# Shaping a Nanobody Surface for CheC

The target is CheC, a phosphatase from Cytophagales that acts on the phosphorylated form of the chemotaxis protein CheY; the chain used here may be one domain of it. The binder is a nanobody of 122 residues. Both chains are numbered sequentially, so nanobody positions do not follow an antibody numbering scheme.

Target sequence: MIADLNDSEMKVATKLIFDGLSMAKASMEQILQSPVSIEQIDYVNAELETSRFGGANQDVHLIKTELMGELKGTSHLIFSEKEVSKLYEACLPEKIVKDDSKESMIMKLGFLTEIDNMVSAAVITEFSNFLGVEIYGNVPSLKVLKATELNDFIDKESSEFESMIHFKAVLHGKELDICPDFIWVFHNKFVDKIKDLV

Starting binder sequence: QVQLVESGGGLVQAGASLRLSCAASGSIDDNIFGVLGWYRQAPGKQRELVAAILVKFGKINYADSVKGRFTISRDRAKNMVYLQMNSLKPEDTAVYYCNFLYLRGGPVYDSWGQGTQVTVSS

Predicted starting complex, target first:
Amino acid sequence: MIADLNDSEMKVATKLIFDGLSMAKASMEQILQSPVSIEQIDYVNAELETSRFGGANQDVHLIKTELMGELKGTSHLIFSEKEVSKLYEACLPEKIVKDDSKESMIMKLGFLTEIDNMVSAAVITEFSNFLGVEIYGNVPSLKVLKATELNDFIDKESSEFESMIHFKAVLHGKELDICPDFIWVFHNKFVDKIKDLV
Amino acid sequence: QVQLVESGGGLVQAGASLRLSCAASGSIDDNIFGVLGWYRQAPGKQRELVAAILVKFGKINYADSVKGRFTISRDRAKNMVYLQMNSLKPEDTAVYYCNFLYLRGGPVYDSWGQGTQVTVSS
């Protein structure tokens, strides 16, 4: 939660976040070769509804990048099963998409982690430049969860940083009809860096 | 950061062919995740995709306006990217840029060449 920021500090924080999301959007557009828009930025509530994924028992792909260096945090890029299928069809050769082999599955899951890797790295690079700090993303990890488990999973990860979930955004790919959720959780040291810039 | 240099532009008549080349200063290994391709910008217009390869995974995308006429290809040993442009139209007149958006060691890099002019006379 960005509860300790005054109006001037909040302006800096929202500019930082929007500039980072703009870099993520641009990277995603190049990967997808189609327009992406930033939607539904929520700085207070990052809760996800299971209806978004088609129900509580639906599988969800969550790709996590840990922020390392002078600041700590995590990013989460979240796709429904339908969105994963749309991404494979749009972005991978048809031969790979139709193949059910172990080798093709490794490529498919690897592709999802590379999307998160680039999108998260674009944000981290912008944060590093904006704040004047050395930070980088760790190797992404992919987890398949039930939709009903998502909020508890993210909350459990957040408690390790004495931090609050700071924002959720949707990266809407209109042509593919996908709306992945992009959730960032920051360590409280981010607040200190924001205050230093005011 | 990989440096990119385009060549092969020029003035041609409608219906002609041209082949653009892009030399990369370093190896573009197929294990590097990125988007490698050609963009163009006509006077007074925004830069637009022409053709791109999703490196590592192999998908090739073309703009609708060039499908069936243009072909992107690579020579991996020479670190070259090519754009074969057939059946050229006056509407293809633009500066053509080679671009590589990629990950290396954490940071994202977005490398652009200086561009090469293609002019198609009617």

All structures and binding outcomes here are computed, not measured.

The target site is built mostly from helices. Phe111, Met118, Ala121 and Ala122 give it a greasy character, while Ser27, Gln30 and Glu114 add polar and charged points. In the starting design, CDR1 and CDR2 of the nanobody cover the area around Phe111 and Glu114, and CDR3 lies along Met118 and the alanines. Each trial below is compared with the parent sequence, meaning the best design so far.

## The charged contact at Glu114

Trial 1 makes the mutation Lys56Arg in CDR2. In the parent sequence, Lys56 forms a salt bridge with the target's Glu114. The predicted effect on target engagement is a plain reduction relative to the parent sequence, which is kept. Arg56 still forms the salt bridge and also packs against Glu114, but the neighboring binder residue Phe57 loses its contact with the target's Gly110. Perhaps the bulkier arginine costs more nearby than it gains.

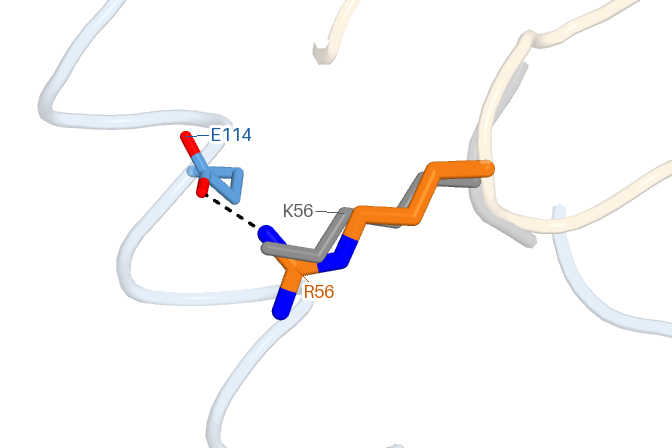
Close-up of Lys56Arg beside the target's Glu114, with the old side chain in gray, the new one in orange and the target residue in blue. Dashes in these pictures mark polar contacts in a single prediction; a bond that most other predictions lack is treated as absent in the text.

## CDR1 over Phe111 and Met118

Trial 2 turns to CDR1 with Phe33Tyr. Phe33 sits against the target's Ile31, Phe111, Glu114 and Met118. Now, when it comes to this mutation, predicted binding gets much worse, and the parent sequence stays. The model gives no reliable placement for Tyr33, so its contacts cannot be read. One plausible reason is that tyrosine brings a polar hydroxyl into a largely greasy pocket.

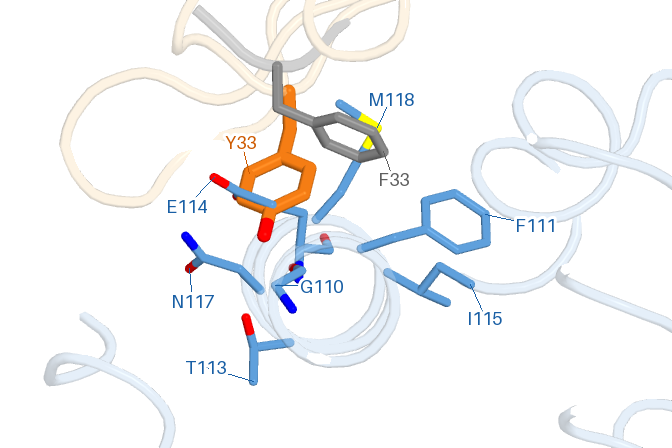
Phe33Tyr laid onto the earlier design's pose, near the target's Phe111, Glu114 and Met118.

Trial 3 tests Phe33Met, which replaces the same aromatic contact with a flexible, unbranched side chain. If the mutation is applied, binding is predicted to go down, plainly but not as steeply as with tyrosine. The parent sequence is retained. Met33 has no dependable modelled position either. Methionine is greasy, so the loss may reflect the missing aromatic ring.

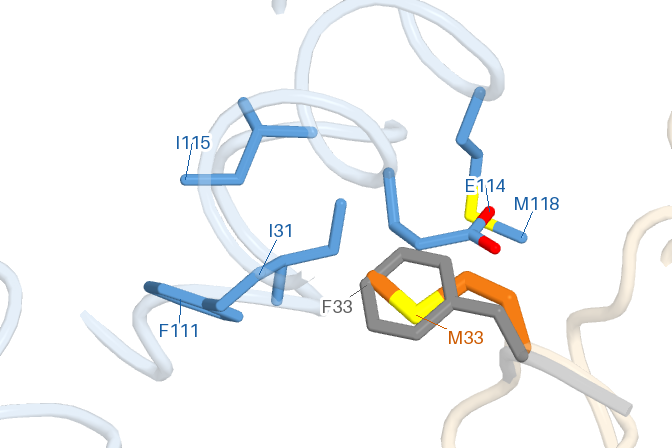
Phe33Met in CDR1, with the target's Ile31, Phe111, Glu114 and Met118.

Trial 4 combines Phe33Tyr + Asn99His. Phe33 has the contacts described above, and Asn99, in CDR3, hydrogen-bonds to the target's Gln30. Following the pair, the complex shows strongly impaired predicted binding, and the parent sequence does not change. Neither new side chain is placed with confidence. Phe33Tyr alone already brings a large predicted loss, so this trial says little about His99.

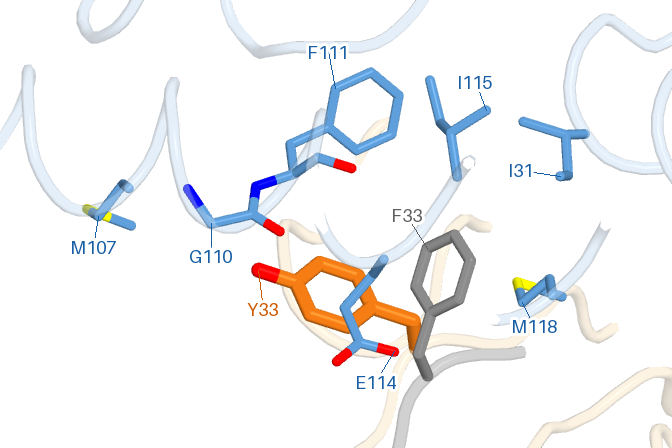
The Phe33Tyr part of the double mutant, near the target's Ile31, Phe111, Glu114 and Met118.

Trial 5 makes a different pair of changes, Phe33Ile + Leu103Arg. Leu103, in CDR3, packs against the target's Asn117 and Met118, while Phe33 holds its usual place. The predicted outcome for binding is a large decline, and the parent sequence stands. Neither replacement settles into a trustworthy pose. A charged arginine may fit poorly beside Met118, but the pair cannot show which mutation does the damage.

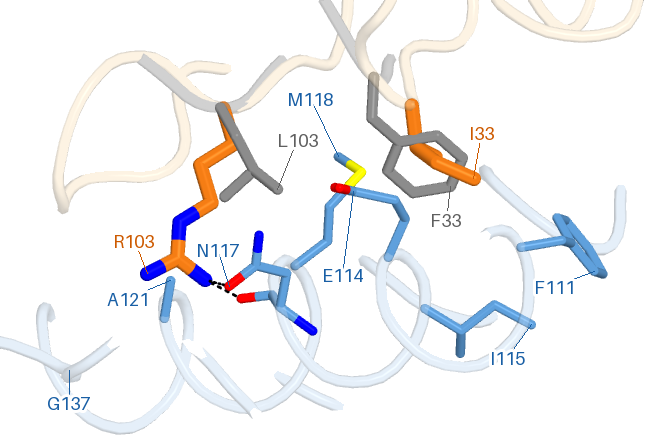
Phe33Ile and Leu103Arg, with the target's Phe111, Glu114, Asn117 and Met118.

## CDR3 along Met118, Ala121 and Ala122

Trial 6 stays in CDR3 with Leu103Val + Val108Ile. Leu103 touches the target's Asn117 and Met118, and Val108 rests on Met118, Ala121 and Ala122. Together the mutations are likely an improvement, by a plain margin, and they become the new parent sequence. Val103 keeps both old contacts and adds Ala121; Ile108 gives up Met118 but reaches Thr125. Contacts from the binder's Val35 to Ile31 and from Asn99 to Gln30 are lost. The gain may come from a better fit of greasy side chains along the helix, though the two contributions cannot be separated.

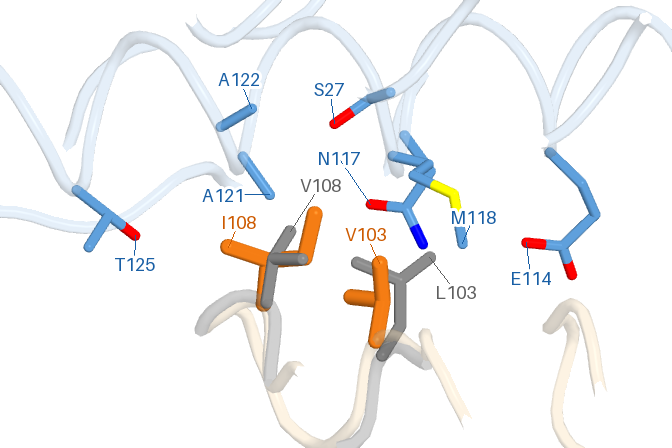
Leu103Val and Val108Ile along the target's Asn117, Met118, Ala121, Ala122 and Thr125.

## CDR2 between Glu114 and Gln33

Trial 7 pairs Lys56Gly + Asn61Gln. Lys56 holds the salt bridge to the target's Glu114, and Asn61 packs against Gln33. The predicted effect on target engagement is a large reduction relative to the parent sequence, which carries on unchanged. Neither new residue has a pose worth interpreting. Glycine cannot supply the lost charge, a likely part of the problem, but the role of Gln61 remains open.

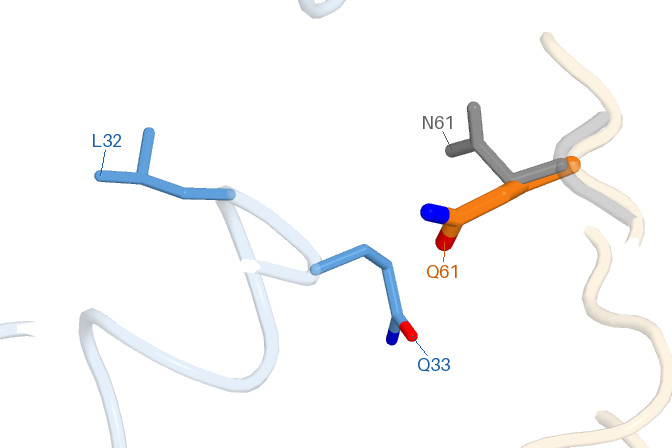
The Asn61Gln part of the double mutant laid onto the earlier design's pose, near the target's Leu32 and Gln33.

## CDR3 beside Gln30

Trial 8 introduces Asn99Asp + Tyr102His. In the parent sequence both residues have only marginal contacts, Asn99 with the target's Gln30 and Tyr102 with Met118. Now, with these mutations in place, predicted binding gets far worse, so neither is kept. No confident contacts can be assigned to Asp99 or His102. The slight contacts beforehand do not explain so large a drop, and the pair does not reveal which change matters more.

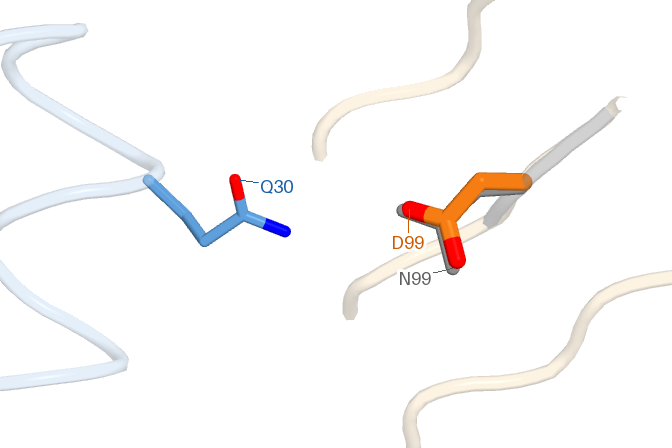
The Asn99Asp part of the double mutant laid onto the earlier design's pose, near the target's Gln30.

## The greasy patch at Cys91 and Phe111

Trial 9 applies Leu54Met in CDR2. Leu54 packs on the target's Cys91 and Phe111. With methionine there, binding is predicted to go down sharply, and leucine stays in the parent sequence. Met54 is not confidently placed. Both side chains are greasy, so polarity offers no ready explanation; a difference in shape or flexibility is possible.

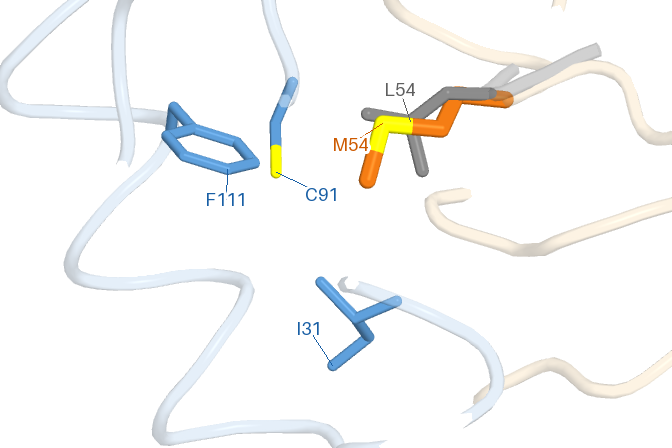
Leu54Met near the target's Ile31, Cys91 and Phe111.

Trial 10 makes the mutation Phe57Met nearby. Phe57 has a broad contact with the target's Leu92, Met107, Gly110, Phe111 and Glu114. Following the change, the complex shows severely impaired predicted binding, and Phe57 remains. The model does not fix Met57 in a clear position. The thinner methionine probably cannot replace the broad face of the aromatic ring.

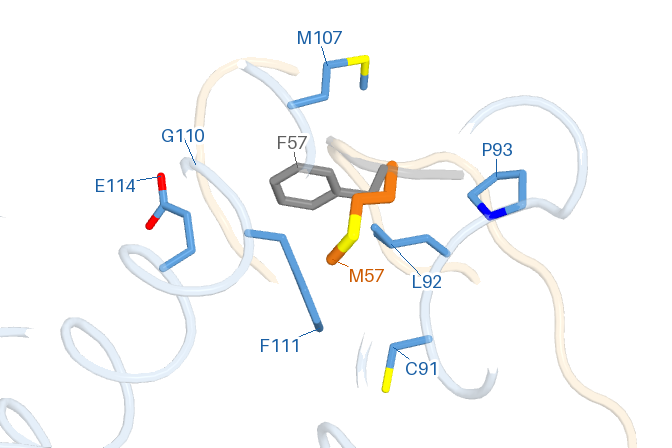
Phe57Met laid onto the earlier design's pose, with the target's Leu92, Met107, Gly110, Phe111 and Glu114.

## CDR3 across Ser27 and Gln30

Trial 11 changes CDR3 through Leu101Lys. Leu101 packs on the target's Gln30 and Met118. The predicted outcome for binding is a plain improvement, and Lys101 joins the parent sequence. The lysine hydrogen-bonds to and packs against both Ser27 and Gln30, while the contact with Met118 disappears. Asn99 also regains its hydrogen bond to Gln30. A polar, charged side chain plausibly suits these two polar residues better than leucine does.

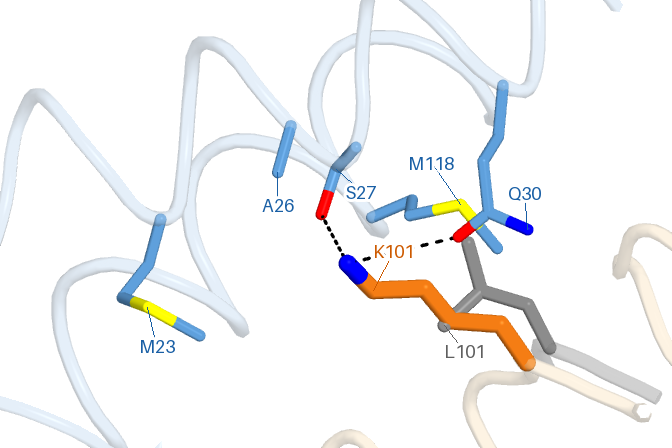
Leu101Lys near the target's Ser27, Gln30 and Met118.

## CDR1 and CDR2 around Glu114

Trial 12 combines Phe33His + Gly34Ile in CDR1. Phe33 packs on the target's Ile31, Phe111, Glu114 and Met118, whereas Gly34 makes only slight contact with Met118. The pair is likely a serious setback, and the parent sequence is kept. Neither new side chain is modelled reliably. Histidine is more polar than phenylalanine and isoleucine much bulkier than glycine; either could contribute.

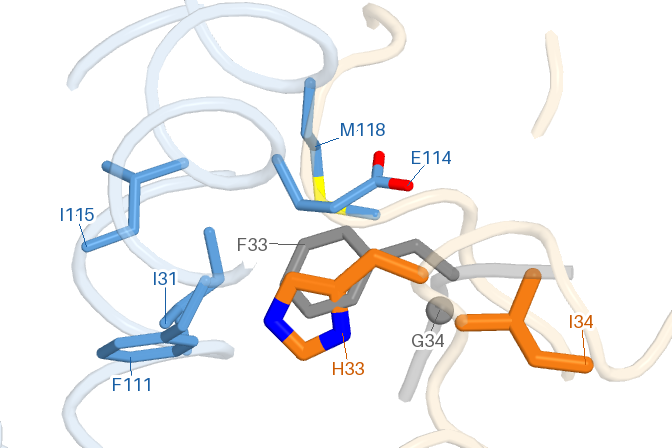
Phe33His and Gly34Ile laid onto the earlier design's pose, near the target's Ile31, Phe111, Glu114 and Met118.

Trial 13 examines Lys56Gly on its own. Lys56 again supplies the salt bridge to the target's Glu114. The predicted effect on target engagement is a large reduction relative to the parent sequence, so lysine stays. Gly56 has no lasting contact with the target, although the binder's Leu54 gains one with Cys91. The missing charge partner for Glu114 is the likeliest reason.

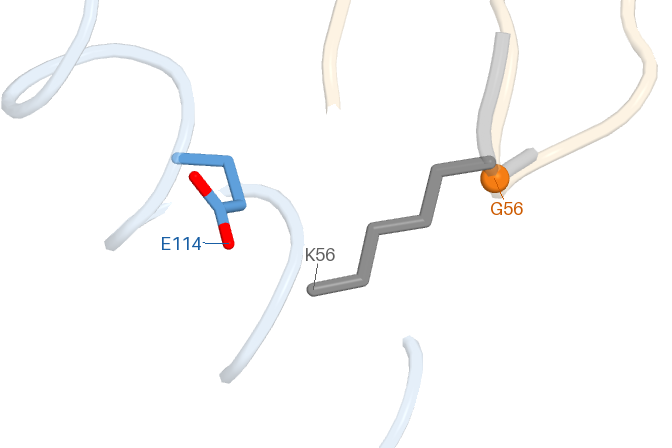
Lys56Gly beside the target's Glu114.

## CDR3 from Ala121 to Gly137

Trial 14 makes Pro107Val + Ile108Val. Pro107 lies lightly against the target's Ala121 and Thr125, while Ile108 packs on Ala121, Ala122 and Thr125. Now, with both mutations, predicted binding gets plainly better, and they are carried forward. Val107 adds a light touch on Tyr136. Val108 packs on Met118, Ala121 and Ala122, and its backbone hydrogen-bonds to Thr125. The binder's Gly106 also gains a backbone-to-backbone hydrogen bond with Gly137. Lys101 loses its bond to Gln30, and Val103 its contact with Ala121. Removing proline may let the loop settle more favorably, but the two changes are not isolated.

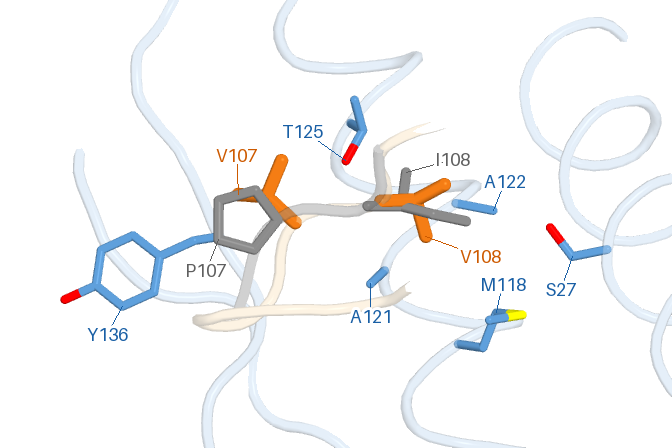
Pro107Val and Ile108Val near the target's Met118, Ala121, Ala122, Thr125 and Tyr136.

## Two aromatic anchors

Trial 15 replaces both aromatics with Phe33Leu + Phe57Thr. Phe33 covers the target's Ile31, Phe111, Glu114 and Met118; Phe57 covers Leu92, Met107, Gly110, Phe111 and Glu114. If both mutations are applied, binding is predicted to go down steeply, and the parent sequence keeps its phenylalanines. The replacements have no dependable poses. Loss of aromatic surface is a reasonable explanation, with the shares of each position unresolved.

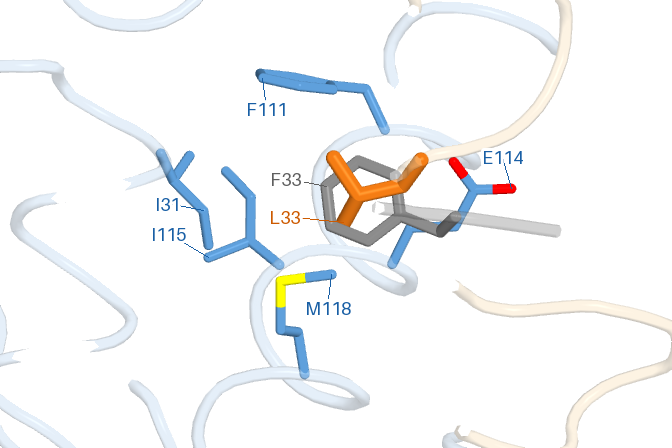
The Phe33Leu part of the double mutant, near the target's Ile31, Phe111, Glu114 and Met118.

## CDR3 from Asn117 to Tyr136

Trial 16 tests Val103Leu + Val107Ile. Val103 packs on the target's Asn117 and Met118, while Val107 lightly touches Ala121, Thr125 and Tyr136. Following these mutations, the complex shows greatly impaired predicted binding, and both valines stay. Leu103 keeps the contacts of Val103, but Ile107 has no steady ones. The backbone hydrogen bonds from Gly106 to Gly137 and from Val108 to Thr125 vanish, as does Lys56's packing on Glu114. The larger side chains may disturb the loop, though the pair hides which is responsible.

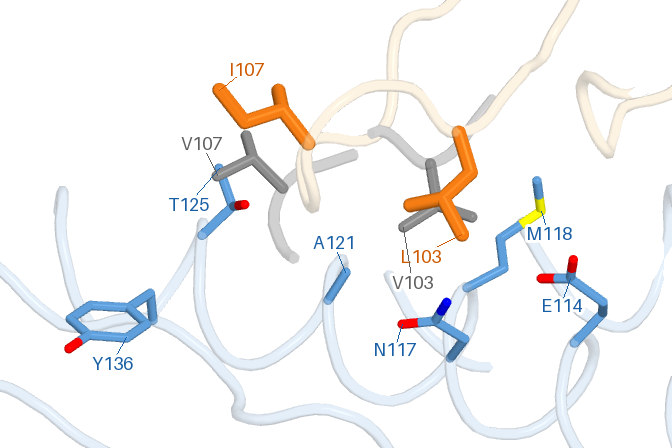
Val103Leu and Val107Ile near the target's Asn117, Met118, Ala121, Thr125 and Tyr136.

## The assembled interface

The best design is the parent sequence that emerges from trial 14. It differs from the start by Leu101Lys, Leu103Val and Pro107Val; position 108 is valine again. It is predicted to bind far better than the starting design.

Final binder sequence: QVQLVESGGGLVQAGASLRLSCAASGSIDDNIFGVLGWYRQAPGKQRELVAAILVKFGKINYADSVKGRFTISRDRAKNMVYLQMNSLKPEDTAVYYCNFKYVRGGVVYDSWGQGTQVTVSS

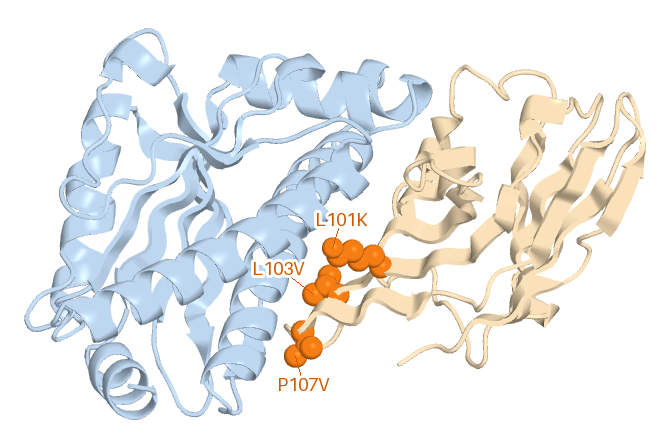
The whole final complex, with the target in pale blue, the binder in pale orange and the side chains that differ from the start as orange spheres.

## What this target wants from a binder

The predictions favor phenylalanine at binder positions 33 and 57, where aromatic rings cover the greasy surface around Phe111. Tyrosine and methionine at 33, and methionine at 57, each lose ground when tried alone. Leucine is favored over methionine at 54. At 56, lysine is preferred as the partner for Glu114: arginine keeps the charge but still ranks lower, and glycine does much worse.

In CDR3, lysine at 101 suits Ser27 and Gln30. Valines at 103, 107 and 108 accompany the best predicted result, with backbone hydrogen bonds to Thr125 and Gly137 alongside, but these positions changed in pairs, so their separate value is uncertain. Asn99 and Asn61 are best left alone for now, since their replacements appear only in losing pairs. What the predictions advise against is trimming the aromatic anchors, removing the positive charge facing Glu114, or assuming that a larger greasy side chain in CDR3 will fit better.